# Minibinder variants against transcription elongation factor GreAB

The binder covers a surface of bacterial transcription elongation factor GreAB that runs from a helical face, with both charged and nonpolar side chains, to a hydrophobic patch of strands edged by glycine-containing loops.

Target sequence: MNKHTLLKAILAALQAELQTYVRAAKSARAEATDEQSRAENKYDTRGLEASYLAAGQARQVVELEAAIAAFEALPVRKFGPGEVIGLGALVELEQGGERMFYFIGPSAGGTEAKCGKQDVLVITPQSPLGGQLQGRKQGDWLNLTLGGKQRRAHVVAVG

Starting 83-residue minibinder: QPGDERLSEEELRIALMRLRKFLRLPGFPDEEERRKLEDLFARVENRELSREEAVRRLRAAQALERYYLNGEDPGAREAFRRQ

Modelled complex:
Amino acid sequence: MNKHTLLKAILAALQAELQTYVRAAKSARAEATDEQSRAENKYDTRGLEASYLAAGQARQVVELEAAIAAFEALPVRKFGPGEVIGLGALVELEQGGERMFYFIGPSAGGTEAKCGKQDVLVITPQSPLGGQLQGRKQGDWLNLTLGGKQRRAHVVAVG
Amino acid sequence: QPGDERLSEEELRIALMRLRKFLRLPGFPDEEERRKLEDLFARVENRELSREEAVRRLRAAQALERYYLNGEDPGAREAFRRQ
Repeated sequence: MNKHTLLKAILAALQAELQTYVRAAKSARAEATDEQSRAENKYDTRGLEASYLAAGQARQVVELEAAIAAFEALPVRKFGPGEVIGLGALVELEQGGERMFYFIGPSAGGTEAKCGKQDVLVITPQSPLGGQLQGRKQGDWLNLTLGGKQRRAHVVAVG
Repeated sequence: QPGDERLSEEELRIALMRLRKFLRLPGFPDEEERRKLEDLFARVENRELSREEAVRRLRAAQALERYYLNGEDPGAREAFRRQ
């Protein structure tokens, strides 16, 4: 998997998510403005509720804009078999015969990108899984402790 | 119709899509958290919750996801389990 292509796919996924929240925030703001225009009656609070929802969606927009900037600034780096997992690593992890691809990103954990035929999930170094991967290498075995349960996992590849 | 106090259709789709992908991940959430998320999805989809309650519960679920995927808010699991 080419890391330049992967990073472009991640950025595209973030931009698509951003557009979705921008549309939602604009719709909520339009409702709030309309409610405030109609709220010449001082007892009508519906416009305030819509304004509060719009503000929450605006926070999501700001957070996604920051995430896009962080990924645009992230140096493309390749990890060899002897290198420890850290920020920017692409990790192939096997659990119970199933393989998952994780990208260790600066933010925006939960973002999923398709690169070729593979799904890649962004997680951060600070996440429970990311923290357990820090310092591990290709070939390592992990006892993942998530949700109070341990599961065996194998670091199949790091790139 | 915009006058509905429930989540907008777009907001609902976004939240459900992300949380369903979160449910497919190996090792998280745990079984209790998974059952609570599935119940929440059903109630939101069936429009069984007020807008205020749906927002509160969905924000708690999103915080749980952020804990597992971003390492944010270490109290998110306990808060979600109390829902």

All structures and binding outcomes here come from computation, not from experiment. Each variant is made from, and compared with, the reference: the best design so far.

## 1. L25K

The predicted effect of L25K is neutral, so the start remains the reference. In the binder's loop, lysine keeps leucine's contact with target Leu121 and adds a salt bridge to target Glu112, but the pose shifts without net benefit.

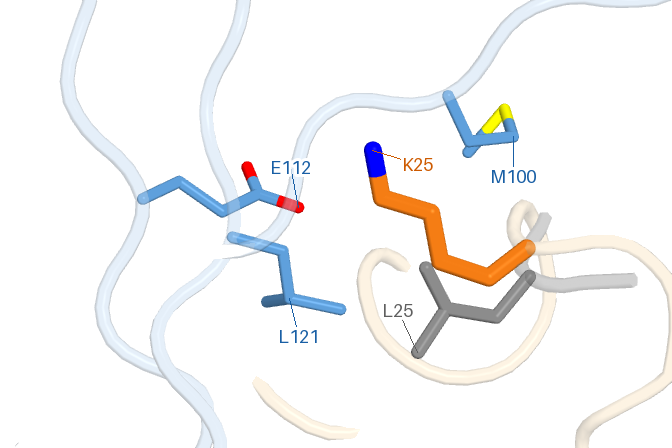
L25K near target Met100, Glu112 and Leu121, with the old side chain gray, the new one orange and target residues blue. Here and below, any dashes link polar atoms that lie close in one sampled model; the text counts only contacts that most of the models share.

## 2. Y67H

Y67H has a negative predicted effect and is dropped. Either ring on binder helix 3 rests against target Pro128. The cost may lie elsewhere: binder Arg18 loses its salt bridge to target Glu17, and binder Phe28 leaves target Leu146.

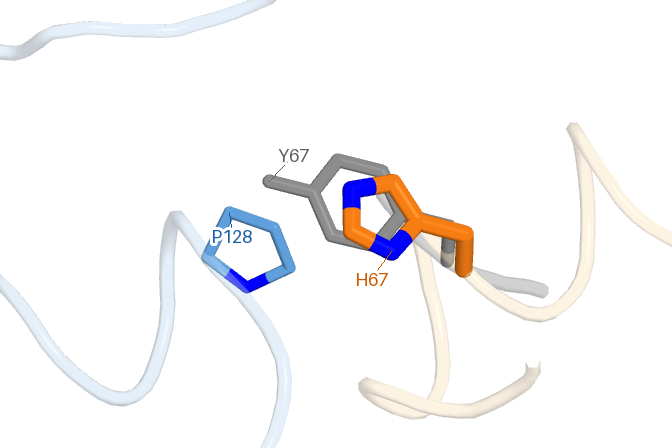
Y67H beside target Pro128.

## 3. R18N/Y68F/N70S

For R18N/Y68F/N70S the predicted effect is negative. On binder helix 1, Asn18 trades the salt bridge to target Glu17 for a hydrogen bond to target Tyr21. On helix 3, position 68 stays peripheral, while the smaller Ser70 keeps asparagine's hydrogen bonds but not its packing against target Thr124. Either loss could contribute.

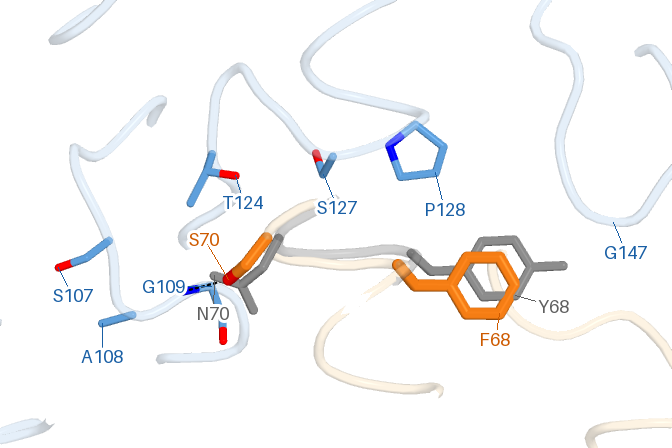
N70S and Y68F near target Gly109, Thr124, Ser127 and Pro128.

## 4. P26Y

The predicted effect of P26Y is negative. In the binder's loop, tyrosine keeps proline's contact with target Met100 and reaches target Gln95, but binder Phe28 loses target Leu146. The rigid proline may help shape this loop.

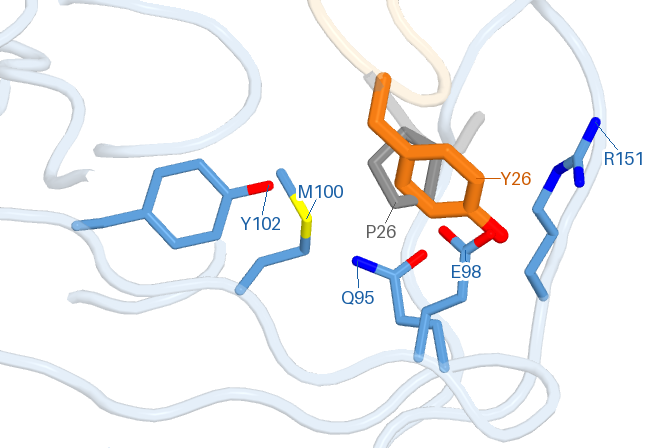
P26Y near target Gln95, Met100 and Tyr102.

## 5. R51K/N70H

R51K/N70H makes little predicted difference and is not kept. On binder helix 3, Lys51 loses arginine's salt bridge to target Glu49, and His70 gives up the hydrogen bonds to target Gly109 and Thr124. The binder shifts, and new helix 1 packing against target Glu17, Gln60 and Gly110 may compensate.

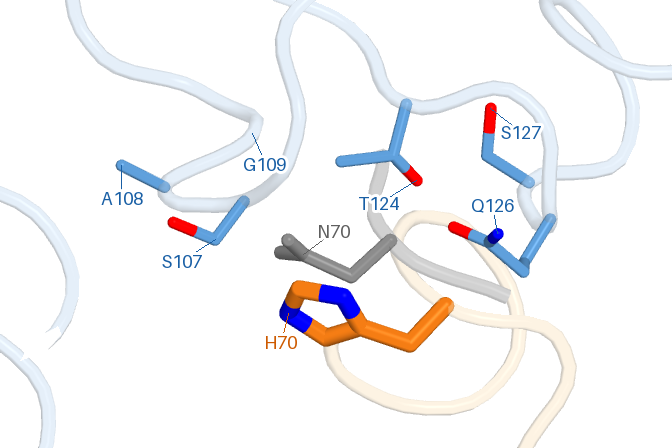
N70H near target Gly109 and Thr124.

## 6. P2D/L25V

With P2D/L25V the predicted effect is neutral, and the reference stands. Binder position 2 has no lasting target contact either way. Val25 keeps leucine's contact with target Leu121 and adds target Tyr102, so a smaller hydrophobic residue seems tolerated.

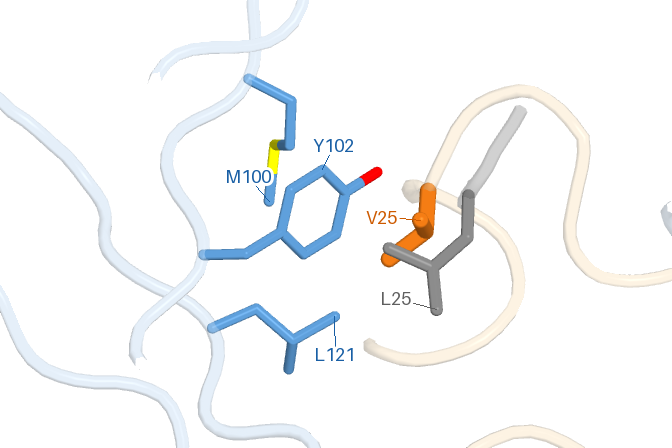
L25V near target Met100, Tyr102 and Leu121.

## 7. I14N/K21Y/R51H

I14N/K21Y/R51H has a negative predicted effect. Binder Tyr21 lies against target Glu112 and Leu121, where lysine only grazed the former. However, binder Asn14 loses isoleucine's packing against target Thr20 and Tyr21, and binder His51 loses the bridge to target Glu49. In the shifted pose, these losses plausibly outweigh the gain.

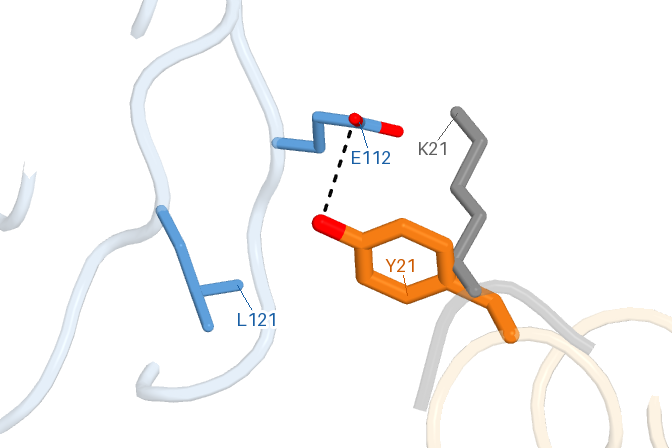
K21Y beside target Glu112 and Leu121.

## 8. E10V

The predicted effect of E10V is positive, making this variant the reference. On binder helix 1, glutamate only brushes target Arg23, and valine only brushes target Ser27. These contacts do not explain the gain, though the pose shifts and a small uncharged side chain may let the helix settle better.

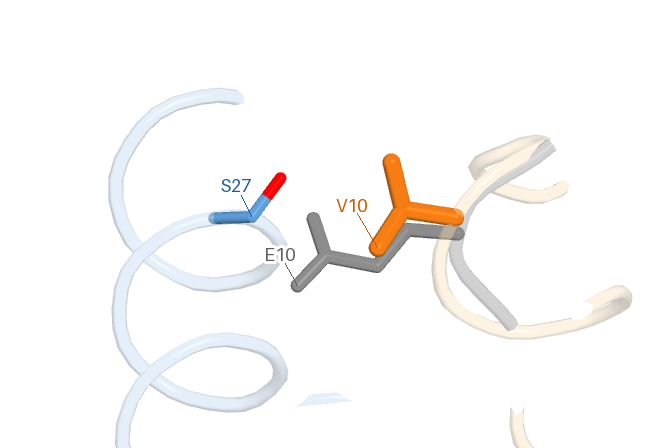
E10V near target Ser27, with the old binder laid onto the new pose.

## 9. L25K/D30T/L69F

L25K/D30T/L69F has a positive predicted effect, and all three mutations carry forward. Binder Phe69 keeps leucine's packing against target Gly109 and Gly110 and its backbone hydrogen bond to target Thr124, while the larger ring also reaches target Leu121. Binder Lys25 retains its Leu121 contact, adds target Gly110 and Glu112, and hydrogen-bonds to that glycine's backbone. Binder Thr30, like aspartate, touches target Gly147.

The pose shifts, bringing binder Met17 onto target Thr20 and binder Lys21 into a salt bridge with target Glu17. L25K alone is neutral in the starting design, and no single mutation can be credited here.

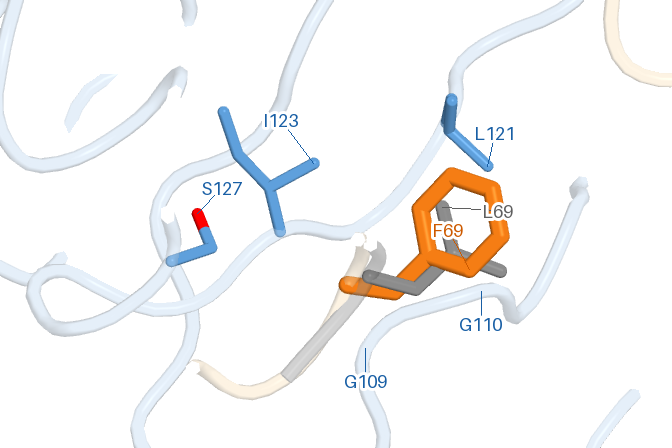
L69F near target Gly109, Gly110 and Leu121.

## 10. E11S/G27K/R51Q

For E11S/G27K/R51Q the predicted effect is negative. Binder Ser11 loses glutamate's hydrogen bond to target Ser51, and binder position 51 moves from that serine to target Glu49. In the binder's loop, Lys27 forms a salt bridge with target Glu98 but sits near the like-charged target Arg151. Glycine's backbone hydrogen bond to target Gly147 disappears, perhaps because it needs a flexible residue.

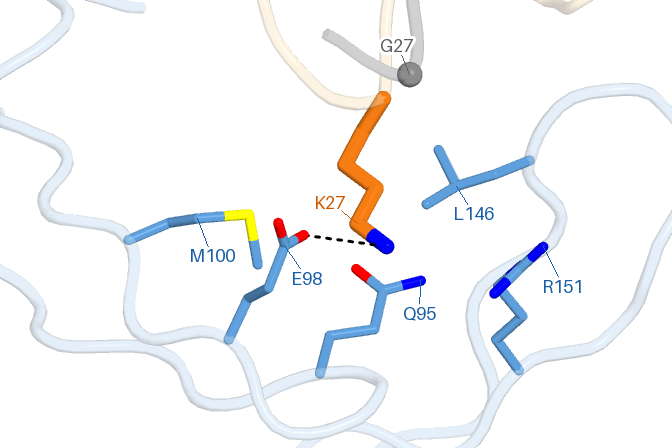
G27K near target Gln95, Glu98, Met100 and Arg151.

## 11. E11S

E11S on its own has a negative predicted effect. Glutamate on binder helix 1 hydrogen-bonds to target Ser51 and lies against target Leu53, whereas serine merely skims target Gln57. The pose shifts and binder Val10, Met17 and Lys21 lose contacts, suggesting that the longer side chain helps seat the helix.

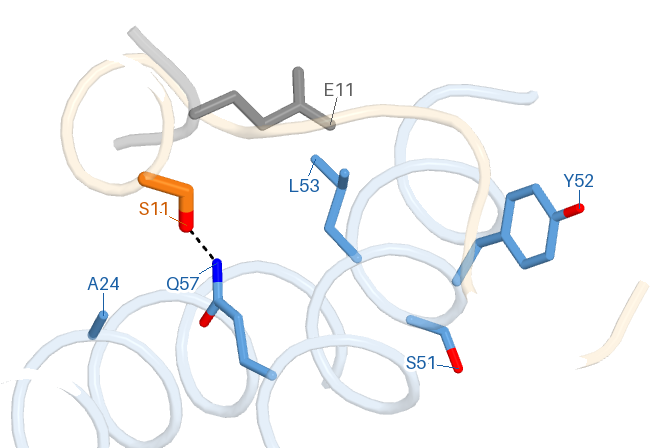
E11S near target Ser51, Leu53 and Gln57.

## 12. R18L/F69W

The predicted effect of R18L/F69W is strongly negative. Binder Leu18 exchanges arginine's hydrogen bond to target Tyr52 for packing against target Tyr21. Binder Trp69 adds target Ile123 to phenylalanine's contacts, but binder Lys25 loses its packing against target Glu112 and Leu121. Crowding by the larger ring, the lost polar contact, or both may be responsible.

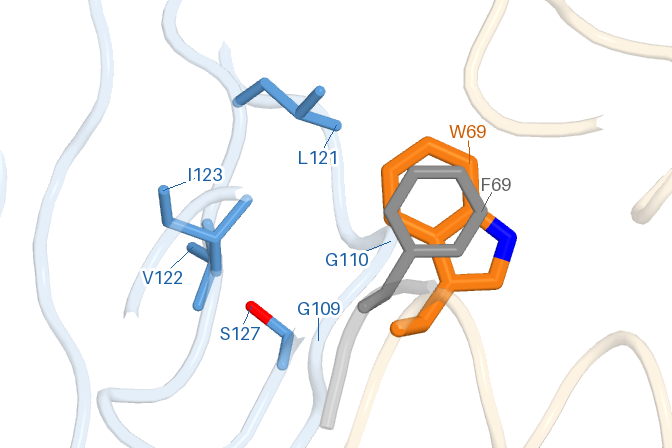
F69W near target Gly109, Gly110, Leu121 and Ile123.

## 13. R18Q/P29Y

R18Q/P29Y has a positive predicted effect and becomes the reference. Binder Gln18 hydrogen-bonds to target Tyr21 in place of arginine's bond to target Tyr52. Binder Tyr29, like proline, hardly reaches target Gly147. The new bond may help, but Asn18 makes it too in the unfavorable variant 3, and removing the loop proline could also matter.

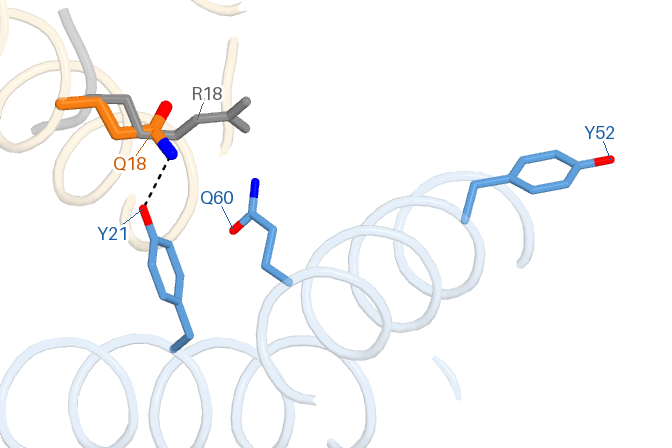
R18Q near target Tyr21, Tyr52 and Gln60.

## 14. N70L

With N70L the predicted effect is negative. The binder's leucine nestles against target Ala108 and Gly109 but loses asparagine's hydrogen bonds to target Gly109 and Thr124. Binder Gln18 also releases target Tyr21. A polar amide probably suits this loop's exposed backbone better.

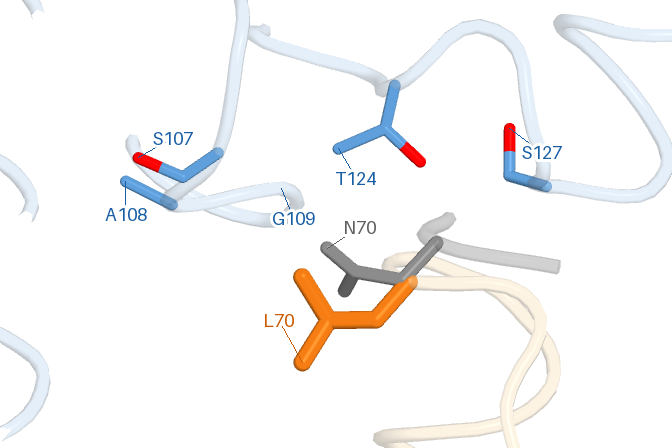
N70L near target Ala108, Gly109 and Thr124.

## 15. Q18I/N70H

Q18I/N70H gives a negative predicted effect. Binder Ile18 cannot hydrogen-bond to target Tyr21 and only grazes target Leu53 and Gln57. Binder His70 keeps asparagine's hydrogen bonds, but its packing moves from target Thr124 to Ala108. The two contributions cannot be separated.

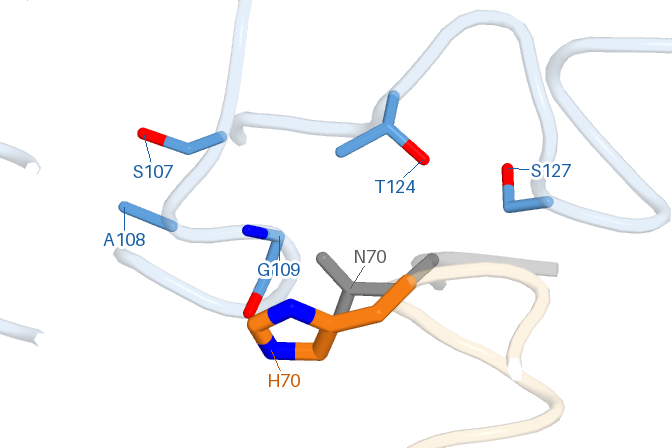
N70H near target Ala108, Gly109 and Thr124.

## 16. R24K/Y67W/Y68L

The predicted effect of R24K/Y67W/Y68L is neutral, leaving the reference unchanged. Binder Lys24 loses arginine's salt bridge to target Glu112, Trp67 covers target Pro128 as tyrosine does, and binder position 68 remains marginal. That salt bridge seems dispensable in this combination.

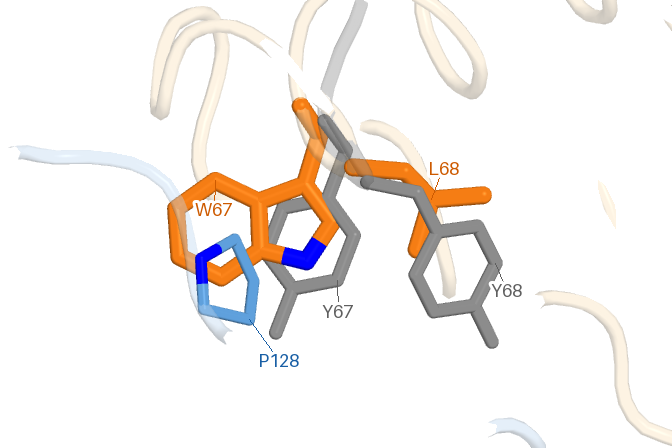
Y67W and Y68L near target Pro128.

## The resulting design

The best design is variant 13, which carries E10V/R18Q/L25K/P29Y/D30T/L69F. It is predicted to be far better than the start, and its interface is modelled with confidence.

Final sequence: QPGDERLSEVELRIALMQLRKFLRKPGFYTEEERRKLEDLFARVENRELSREEAVRRLRAAQALERYYFNGEDPGAREAFRRQ

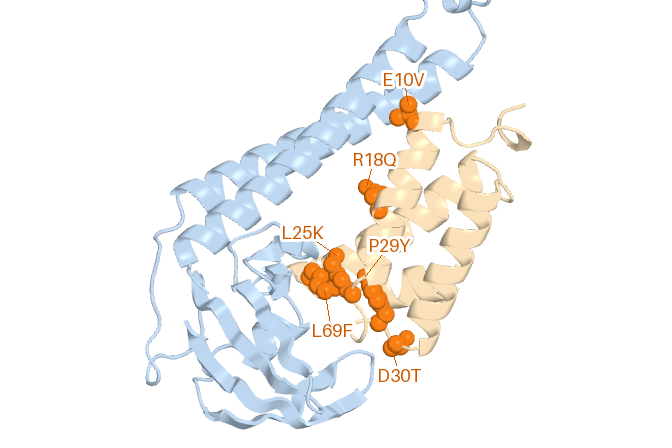
The final complex, with the target pale blue, the binder pale orange and side chains that differ from the start as orange spheres.

## What this target wants from a binder

Along the target's helices, the predictions favor nonpolar binder residues (Val10, Ile14 and Met17) against the stretch from target Thr20 to Ser27. Long polar binder side chains flank them: Glu11 on target Leu53, Gln18 bonded to target Tyr21, and Lys21 paired with target Glu17. Of these, Val10 and Glu11 are supported by single mutations.

Around target Leu121, the favored arrangement combines binder aromatics Phe28 and Phe69 with Lys25, which also pairs with target Glu112. Binder Gly27, Phe28, Phe69 and Asn70 hydrogen-bond to the neighboring target loops, and a large aromatic at binder position 67 covers target Pro128.

The predictions argue against E11S, P26Y, Y67H and N70L individually. Asn14, a hydrophobic residue at 18, Lys27 and Trp69 in the binder also look unfavorable, though each is tested only alongside other mutations.